Designing a nanobody against a bacterial DUF1330 protein

An arginine on a strand of the target, a bacterial DUF1330 domain-containing protein, meets the starting nanobody in two ways: its side chain forms a salt bridge and its backbone a hydrogen bond. Around it lie other basic residues, small hydrophobic side chains and a glycine-containing loop.

Target sequence: MPAYWVARSKINDPVEYKKYTDQVPGIIAKFGGKVLARGGRFEIMEGPDKFQRFVVIEFPTFEQGVACFRSPEYDAAAKFRRQNGVGEVETIMVDAGDATK

Starting nanobody: EVQLVESGGGVVQPGGSLRLSCAASGFTLSDFWVYWYRQAAGIERELIAAISQDGRTGYVDSVKGRFTISRDNSENTMYLQMNSLRAEDTGLYYCARDLGGDGLEDSSDFEIWGQGTLVTVSS

Backbone model:
Amino acid sequence: MPAYWVARSKINDPVEYKKYTDQVPGIIAKFGGKVLARGGRFEIMEGPDKFQRFVVIEFPTFEQGVACFRSPEYDAAAKFRRQNGVGEVETIMVDAGDATK
Amino acid sequence: EVQLVESGGGVVQPGGSLRLSCAASGFTLSDFWVYWYRQAAGIERELIAAISQDGRTGYVDSVKGRFTISRDNSENTMYLQMNSLRAEDTGLYYCARDLGGDGLEDSSDFEIWGQGTLVTVSS
Repeated sequence: MPAYWVARSKINDPVEYKKYTDQVPGIIAKFGGKVLARGGRFEIMEGPDKFQRFVVIEFPTFEQGVACFRSPEYDAAAKFRRQNGVGEVETIMVDAGDATK
Repeated sequence: EVQLVESGGGVVQPGGSLRLSCAASGFTLSDFWVYWYRQAAGIERELIAAISQDGRTGYVDSVKGRFTISRDNSENTMYLQMNSLRAEDTGLYYCARDLGGDGLEDSSDFEIWGQGTLVTVSS
């Protein structure tokens, strides 16, 4: 069953945040991830008008997605967004279940 | 077709100013994160400035206070105002767009780059 990394970000320092985002595709690929949406056009249909970046990544399994997020490689990259108020990020891992391929 | 076209480069003395333009076609600039990079001879391209969809800006330390990124949504154009230019600012200046959801398979953060516009700071 595939799983989906779903994230949304409020980005306070775009240049420092990009140091994180530049590293992520290579890390995702090592864990079998496929980026479905990253930083493109979006519309907030309801809820707070706070976030400027939305990401959807498909993993072959829920466990591979979680392992990617918890990996030393990802942790090192994420320091660029976690430090100094650079970004405010909400990330979840969602199992696809029977409703998806 | 998605395109970014840089212009406004030239030769300027130290302390001078230039304004670079990045005209976008085939997409709406304000839907994406957009960046300025520069490349000096023999060096990899370096990020220098960014602007988000909602207009937030960021700069690397070497250009803070001297360069200003901005966007005109009615002209679908991004700008880089460069003041107090120094010899080390010499290089080829590129704009780039975050790929978004389009064609992400093996790509980096950028779908397209322009040809660049050359800035030369010399006496």

All structures and binding outcomes here are a computer model's predictions, not measurements. Each design changes the parent, the best design so far. Numbering runs sequentially along each chain, not by an antibody scheme, and residues belong to the nanobody unless labelled as the target's.

1. D106->P/E111->D changes two CDR3 acids that have no lasting contact with the target. Predicted binding is reduced, and the parent stays. The model cannot place this design reliably, so contacts offer no explanation, though proline may restrict the loop's shape.

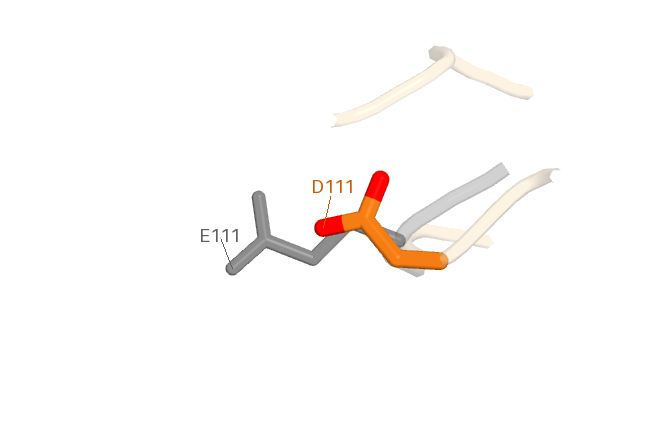
E111->D is laid onto the parent's pose, with no target residue near enough to draw; close-ups show old side chains in gray, new ones in orange and target residues in blue. Here and below, any dashes link polar atoms that lie close in one sampled model; some don't hold up in repeat predictions, and the text doesn't count them.

2. S108->R/F110->L replaces two more CDR3 residues without a regular partner. The pair is predicted to be neutral and is not kept. L110 lies against target P25 and R38, with a backbone hydrogen bond to the latter, and S107 reaches target P25, while R108 remains free. New contacts need not add up to a gain.

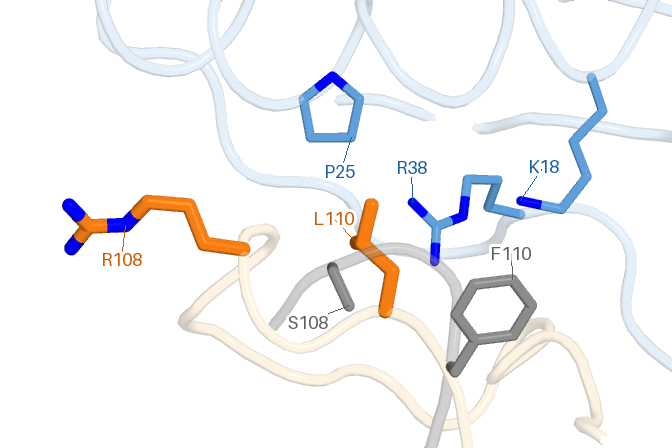
F110->L and S108->R are shown with target K18, P25 and R38.

3. W33->L/D54->G/G101->L/S108->Y spans all three CDRs. In the parent, W33 rests on target I11 and P14, D54 hydrogen-bonds to target Q52, G101 skims target L36, A37, R38 and G40, and S108 is free. Predicted affinity increases, and this becomes the parent. L33 retains target I11, L101 covers target L36 and A37, G54 only brushes target Q52, and Y108 finds no partner. A50, S52 and Q53 gain packing against target P14, I11 and Q52, respectively. Smaller residues may let CDR2 settle closer while L101 buries hydrophobic surface, but no single change can be credited.

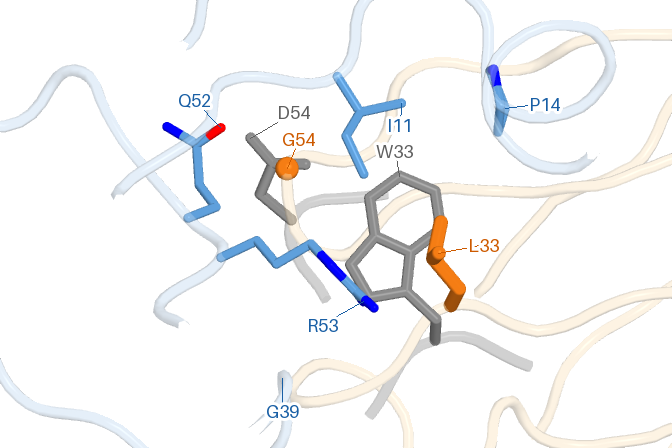
W33->L and D54->G are shown with target I11, P14, G39, Q52 and R53.

4. D98->E lengthens the CDR3 acid that forms salt bridges with target R38 and R53. Predicted binding is unchanged, so D98 stays. E98 pairs only with target R53, suggesting that the extra reach brings no advantage in this setting.

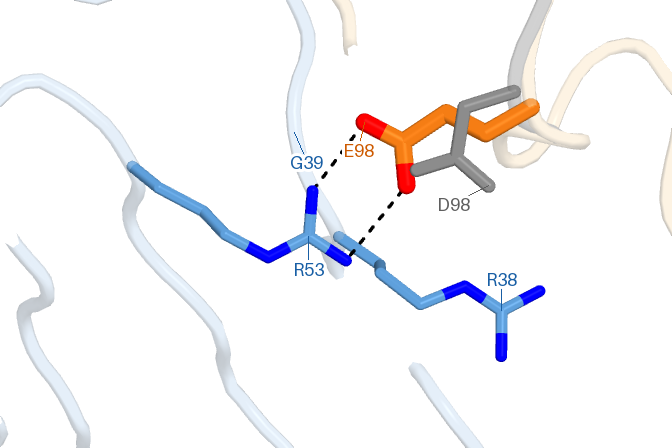
D98->E is shown with target R38, G39 and R53.

5. G103->L adds a side chain at a CDR3 position that does not engage the target. It is predicted to be harmless, but is not carried forward. Leucine makes no stable contact either, and probably has nothing to bury against.

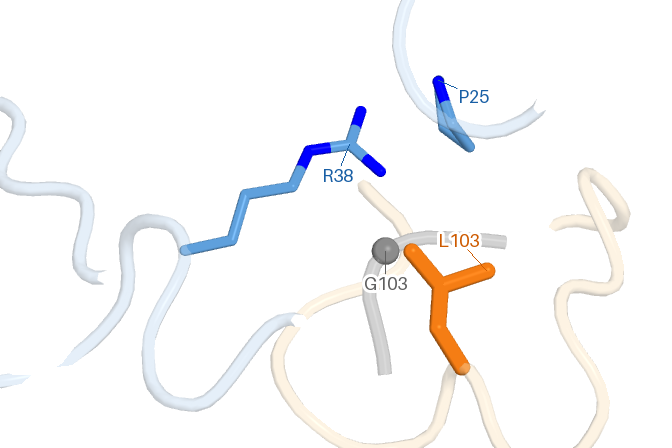
G103->L appears near target P25 and R38, with the parent laid onto the new pose.

6. D31->W/I51->Y/D98->Y/L101->F introduces four aromatics. D31 touches target G40 and R41, bonding backbone to backbone with the glycine; I51 grazes target P14; D98 bridges target R38 and R53; and L101 covers target L36 and A37. Predicted affinity decreases sharply, and the design is dropped. W31 keeps only target R41, Y51 remains marginal, Y98 leans on target R38, and F101 shifts to target V35 and L36. F32 loses target G40. The missing salt bridges and loop contacts plausibly outweigh contacts gained elsewhere.

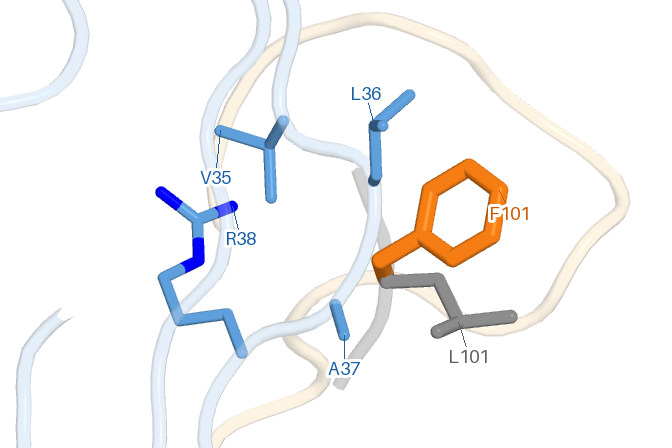
L101->F is shown with target V35, L36, A37 and R38.

7. Y35->E puts an acid in place of the CDR1 tyrosine lying against target K18, a helix residue. The change is predicted to be strongly deleterious, and Y35 stays. No dependable pose emerges. Although glutamate complements lysine's charge, it probably cannot replace a ring packed along the lysine's hydrocarbon stem.

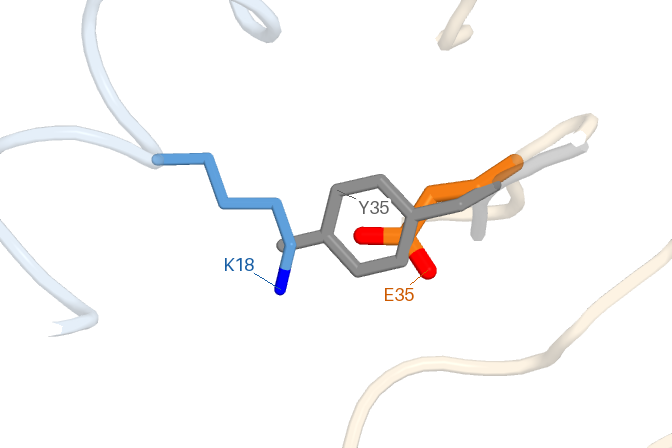
Y35->E is shown with target K18.

8. Y35->Q offers target K18 a neutral amide in place of the same ring. Predicted binding is greatly reduced, and the parent is retained. Again the complex is uncertain. With both acid and amide faring poorly, loss of the ring is a likelier cause than charge.

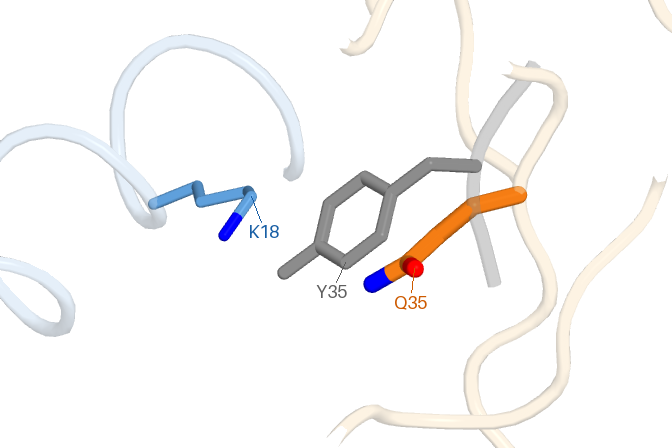
Y35->Q is shown with target K18.

9. Q53->Y/G100->Y changes a CDR2 glutamine resting on target Q52 and a CDR3 glycine that, in this parent, only skims target R38. Together they are predicted to be harmful, and neither is kept. Y53 contacts target Q52 and hydrogen-bonds to target R53, and Y100 meets target G40, but D31 loses target R41. The added bulk may disturb the fit along the target's loop.

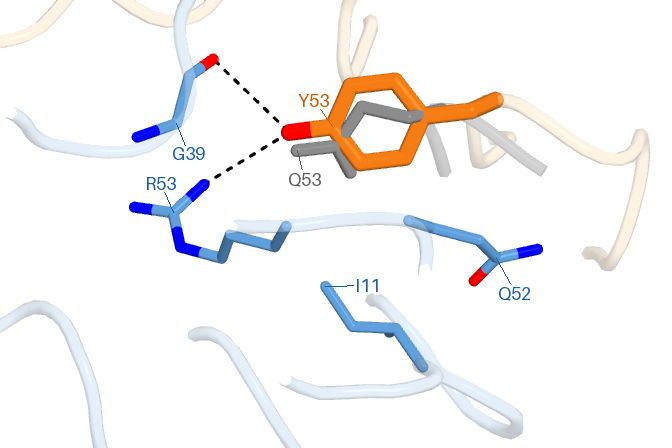
Q53->Y is shown with target I11, G39, Q52 and R53.

10. F32->Y/G58->A enlarges a CDR1 ring sitting on target G40 and a CDR2 glycine lightly touching target D13, P14 and V15. Predicted affinity decreases steeply, so the parent stands. There is no trustworthy pose to inspect; either the added hydroxyl or the added methyl could crowd the interface.

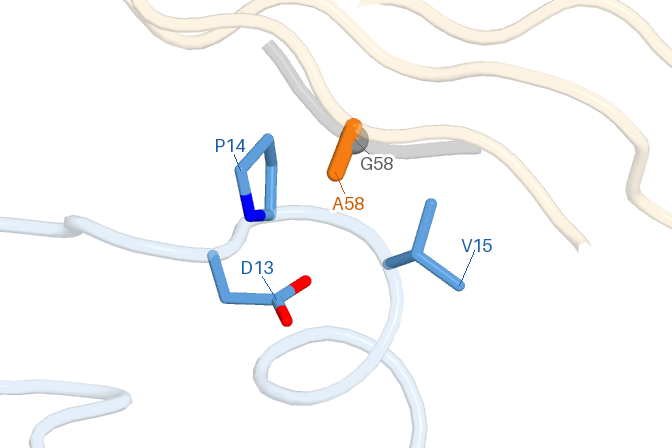
G58->A is shown with target D13, P14 and V15.

11. R56->A/L101->A trims two side chains. R56, in CDR2, hydrogen-bonds to target N12 but sits near the like charge of target K10, while L101 covers target L36 and A37. Predicted binding is improved, and both changes enter the parent. A56 still touches target N12, and A101 fits against target V35, L36 and A37. Relief of repulsion, a closer approach to the strand, or both may be responsible.

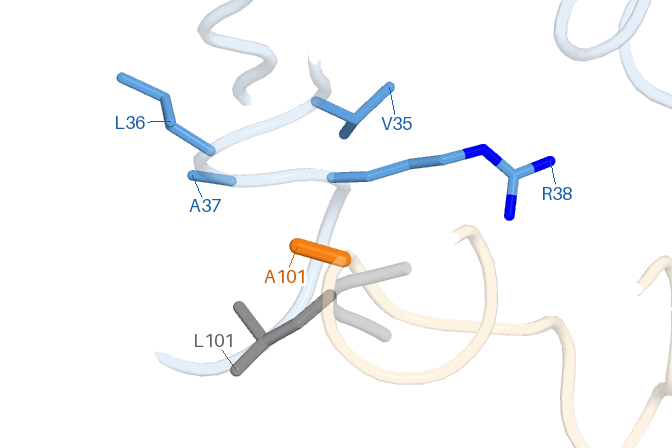
L101->A is shown with target V35, L36, A37 and R38.

12. Y59->M/D109->I alters a CDR2 residue at the fringe of target V15 and a CDR3 acid with no consistent contact. The design is predicted to be neutral and is set aside. M59 is just as peripheral and I109 stays unengaged, which likely explains the indifference.

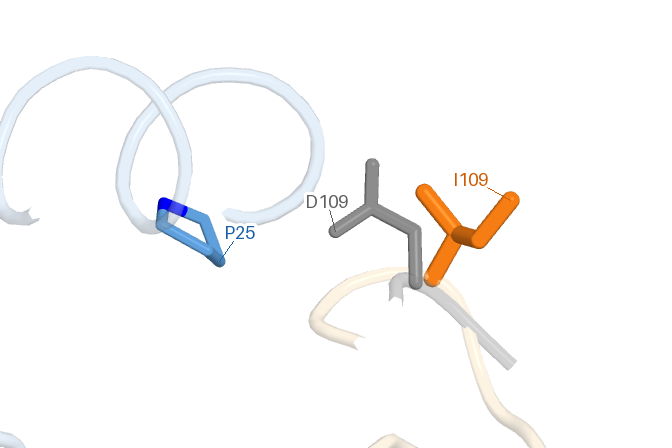
D109->I is shown with target P25.

13. F32->Y, now alone, adds a hydroxyl to the ring on target G40. Predicted binding is unchanged, and F32 remains. Tyrosine makes the same contact. This points to G58->A as the trouble in design 10, although the parent has changed since then.

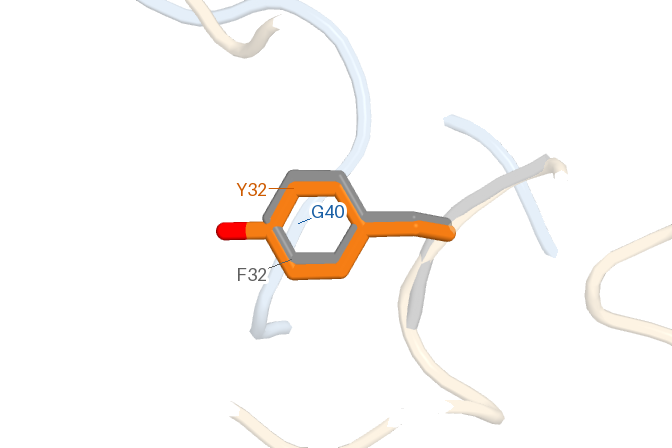
F32->Y is shown with target G40.

14. F32->P/G54->L/Y59->W/L99->Y replaces the ring on target G40, two residues that graze target Q52 and V15, and a CDR3 leucine with a backbone hydrogen bond to target R38. The set is predicted to be very harmful and is discarded. L54 now presses on target Q52 and W59 stays marginal, but P32 hardly reaches target G39, Y99 loses the hydrogen bond, and D31 lets go of target G40 and R41. Proline may distort CDR1, though its effect is not isolated.

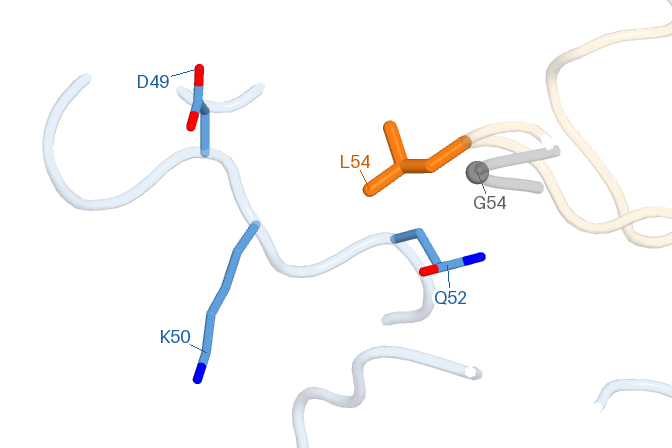
G54->L is shown with target D49, K50 and Q52.

15. D98->E returns on a parent carrying A56 and A101, where D98 still bridges target R38 and R53. The change is predicted to be beneficial and is adopted. E98 keeps both salt bridges and also packs against target R38. Since the parent differs from that of design 4 only by the alanines, they probably let the longer acid sit better. A neutral change can be worth retesting once its surroundings change.

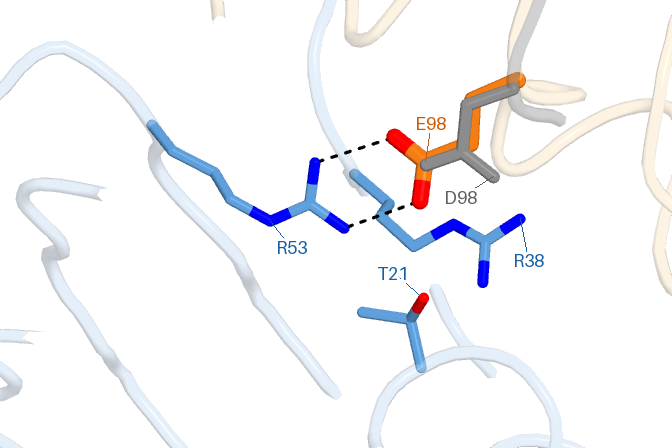
D98->E is shown with target T21, R38 and R53.

16. A50->L/I51->V/L104->Y/E105->A alters CDR2 and CDR3. A50 sits on target P14, which I51 just brushes; L104 nestles among target P25, V35 and R38; and E105 skims target K34. Predicted binding is much reduced, and the parent is kept. L50 spreads over target P14, V15 and K18, and A56 gains target P14, but V51, Y104 and A105 hold no contact. L47 loses target V15, and E98 loses target R38. The larger residues at 50 and 104 may fit poorly and displace their neighbours.

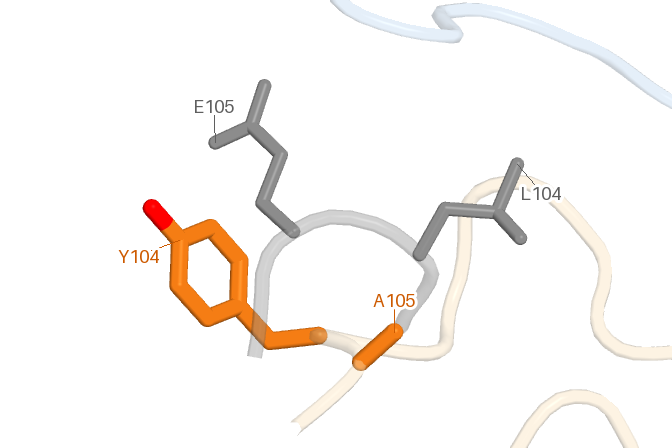
L104->Y and E105->A appear with the parent laid onto the new pose and no target residue near enough to draw.

17. F110->L shrinks a CDR3 residue that now rests on target P25. It is predicted to be neutral, so F110 stays. Leucine touches target D22 and P25, suggesting that either hydrophobic side chain serves here.

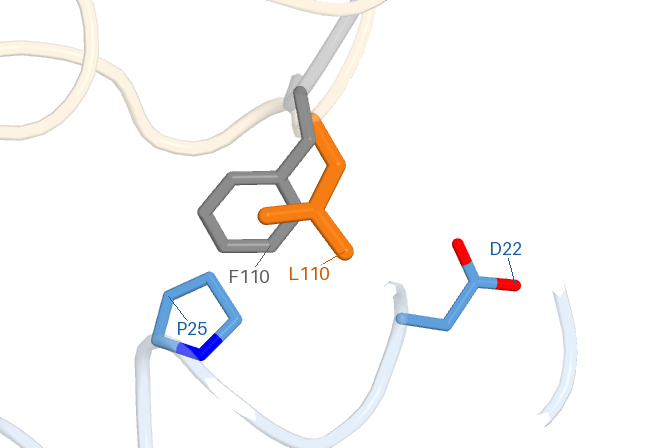
F110->L is shown with target D22 and P25.

The best design overall is design 15, which carries W33->L/D54->G/R56->A/D98->E/G101->A/S108->Y. Its predicted binding is greatly improved over the start, and its interface is modelled with confidence.

Final nanobody: EVQLVESGGGVVQPGGSLRLSCAASGFTLSDFLVYWYRQAAGIERELIAAISQGGATGYVDSVKGRFTISRDNSENTMYLQMNSLRAEDTGLYYCARELGADGLEDSYDFEIWGQGTLVTVSS

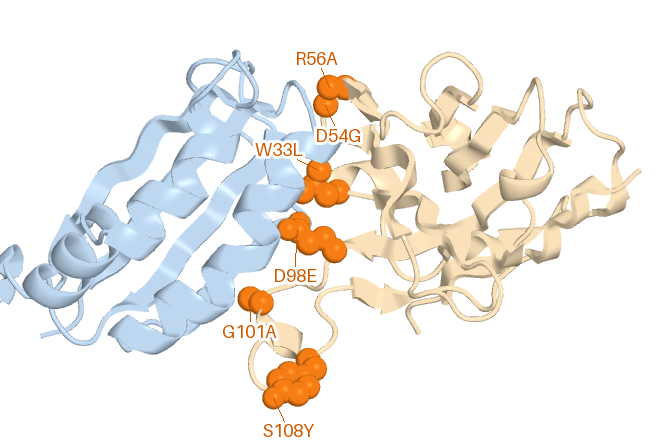
The final complex shows the target in pale blue and the nanobody in pale orange, with side chains that differ from the start as orange spheres.

Against this target, the predictions favor an acid at 98 that reaches both target R38 and R53, preferably glutamate once A56 and A101 are present. Nearby, L99 supplies a backbone hydrogen bond to target R38, A101 lies along target V35 to A37, and L104 packs among target P25, V35 and R38. Target K18 is best met by the ring of Y35, supported by framework Y37 and L47 and a salt bridge from E111. At target G40, the preferred arrangement is phenylalanine or tyrosine at 32 beside the backbone bond from D31.

Facing target I11 to V15, the predictions favor compact residues: L33, A50, S52, A56 and probably G58, though none was changed alone. Positions 59, 103 and 109 tolerate the changes tried without gain. The things to avoid are replacing Y35 with an acid or amide and, judging from combined changes, removing the acid at 98, placing positive charge near target K10, putting proline at 32, and adding bulk where the fit is already close.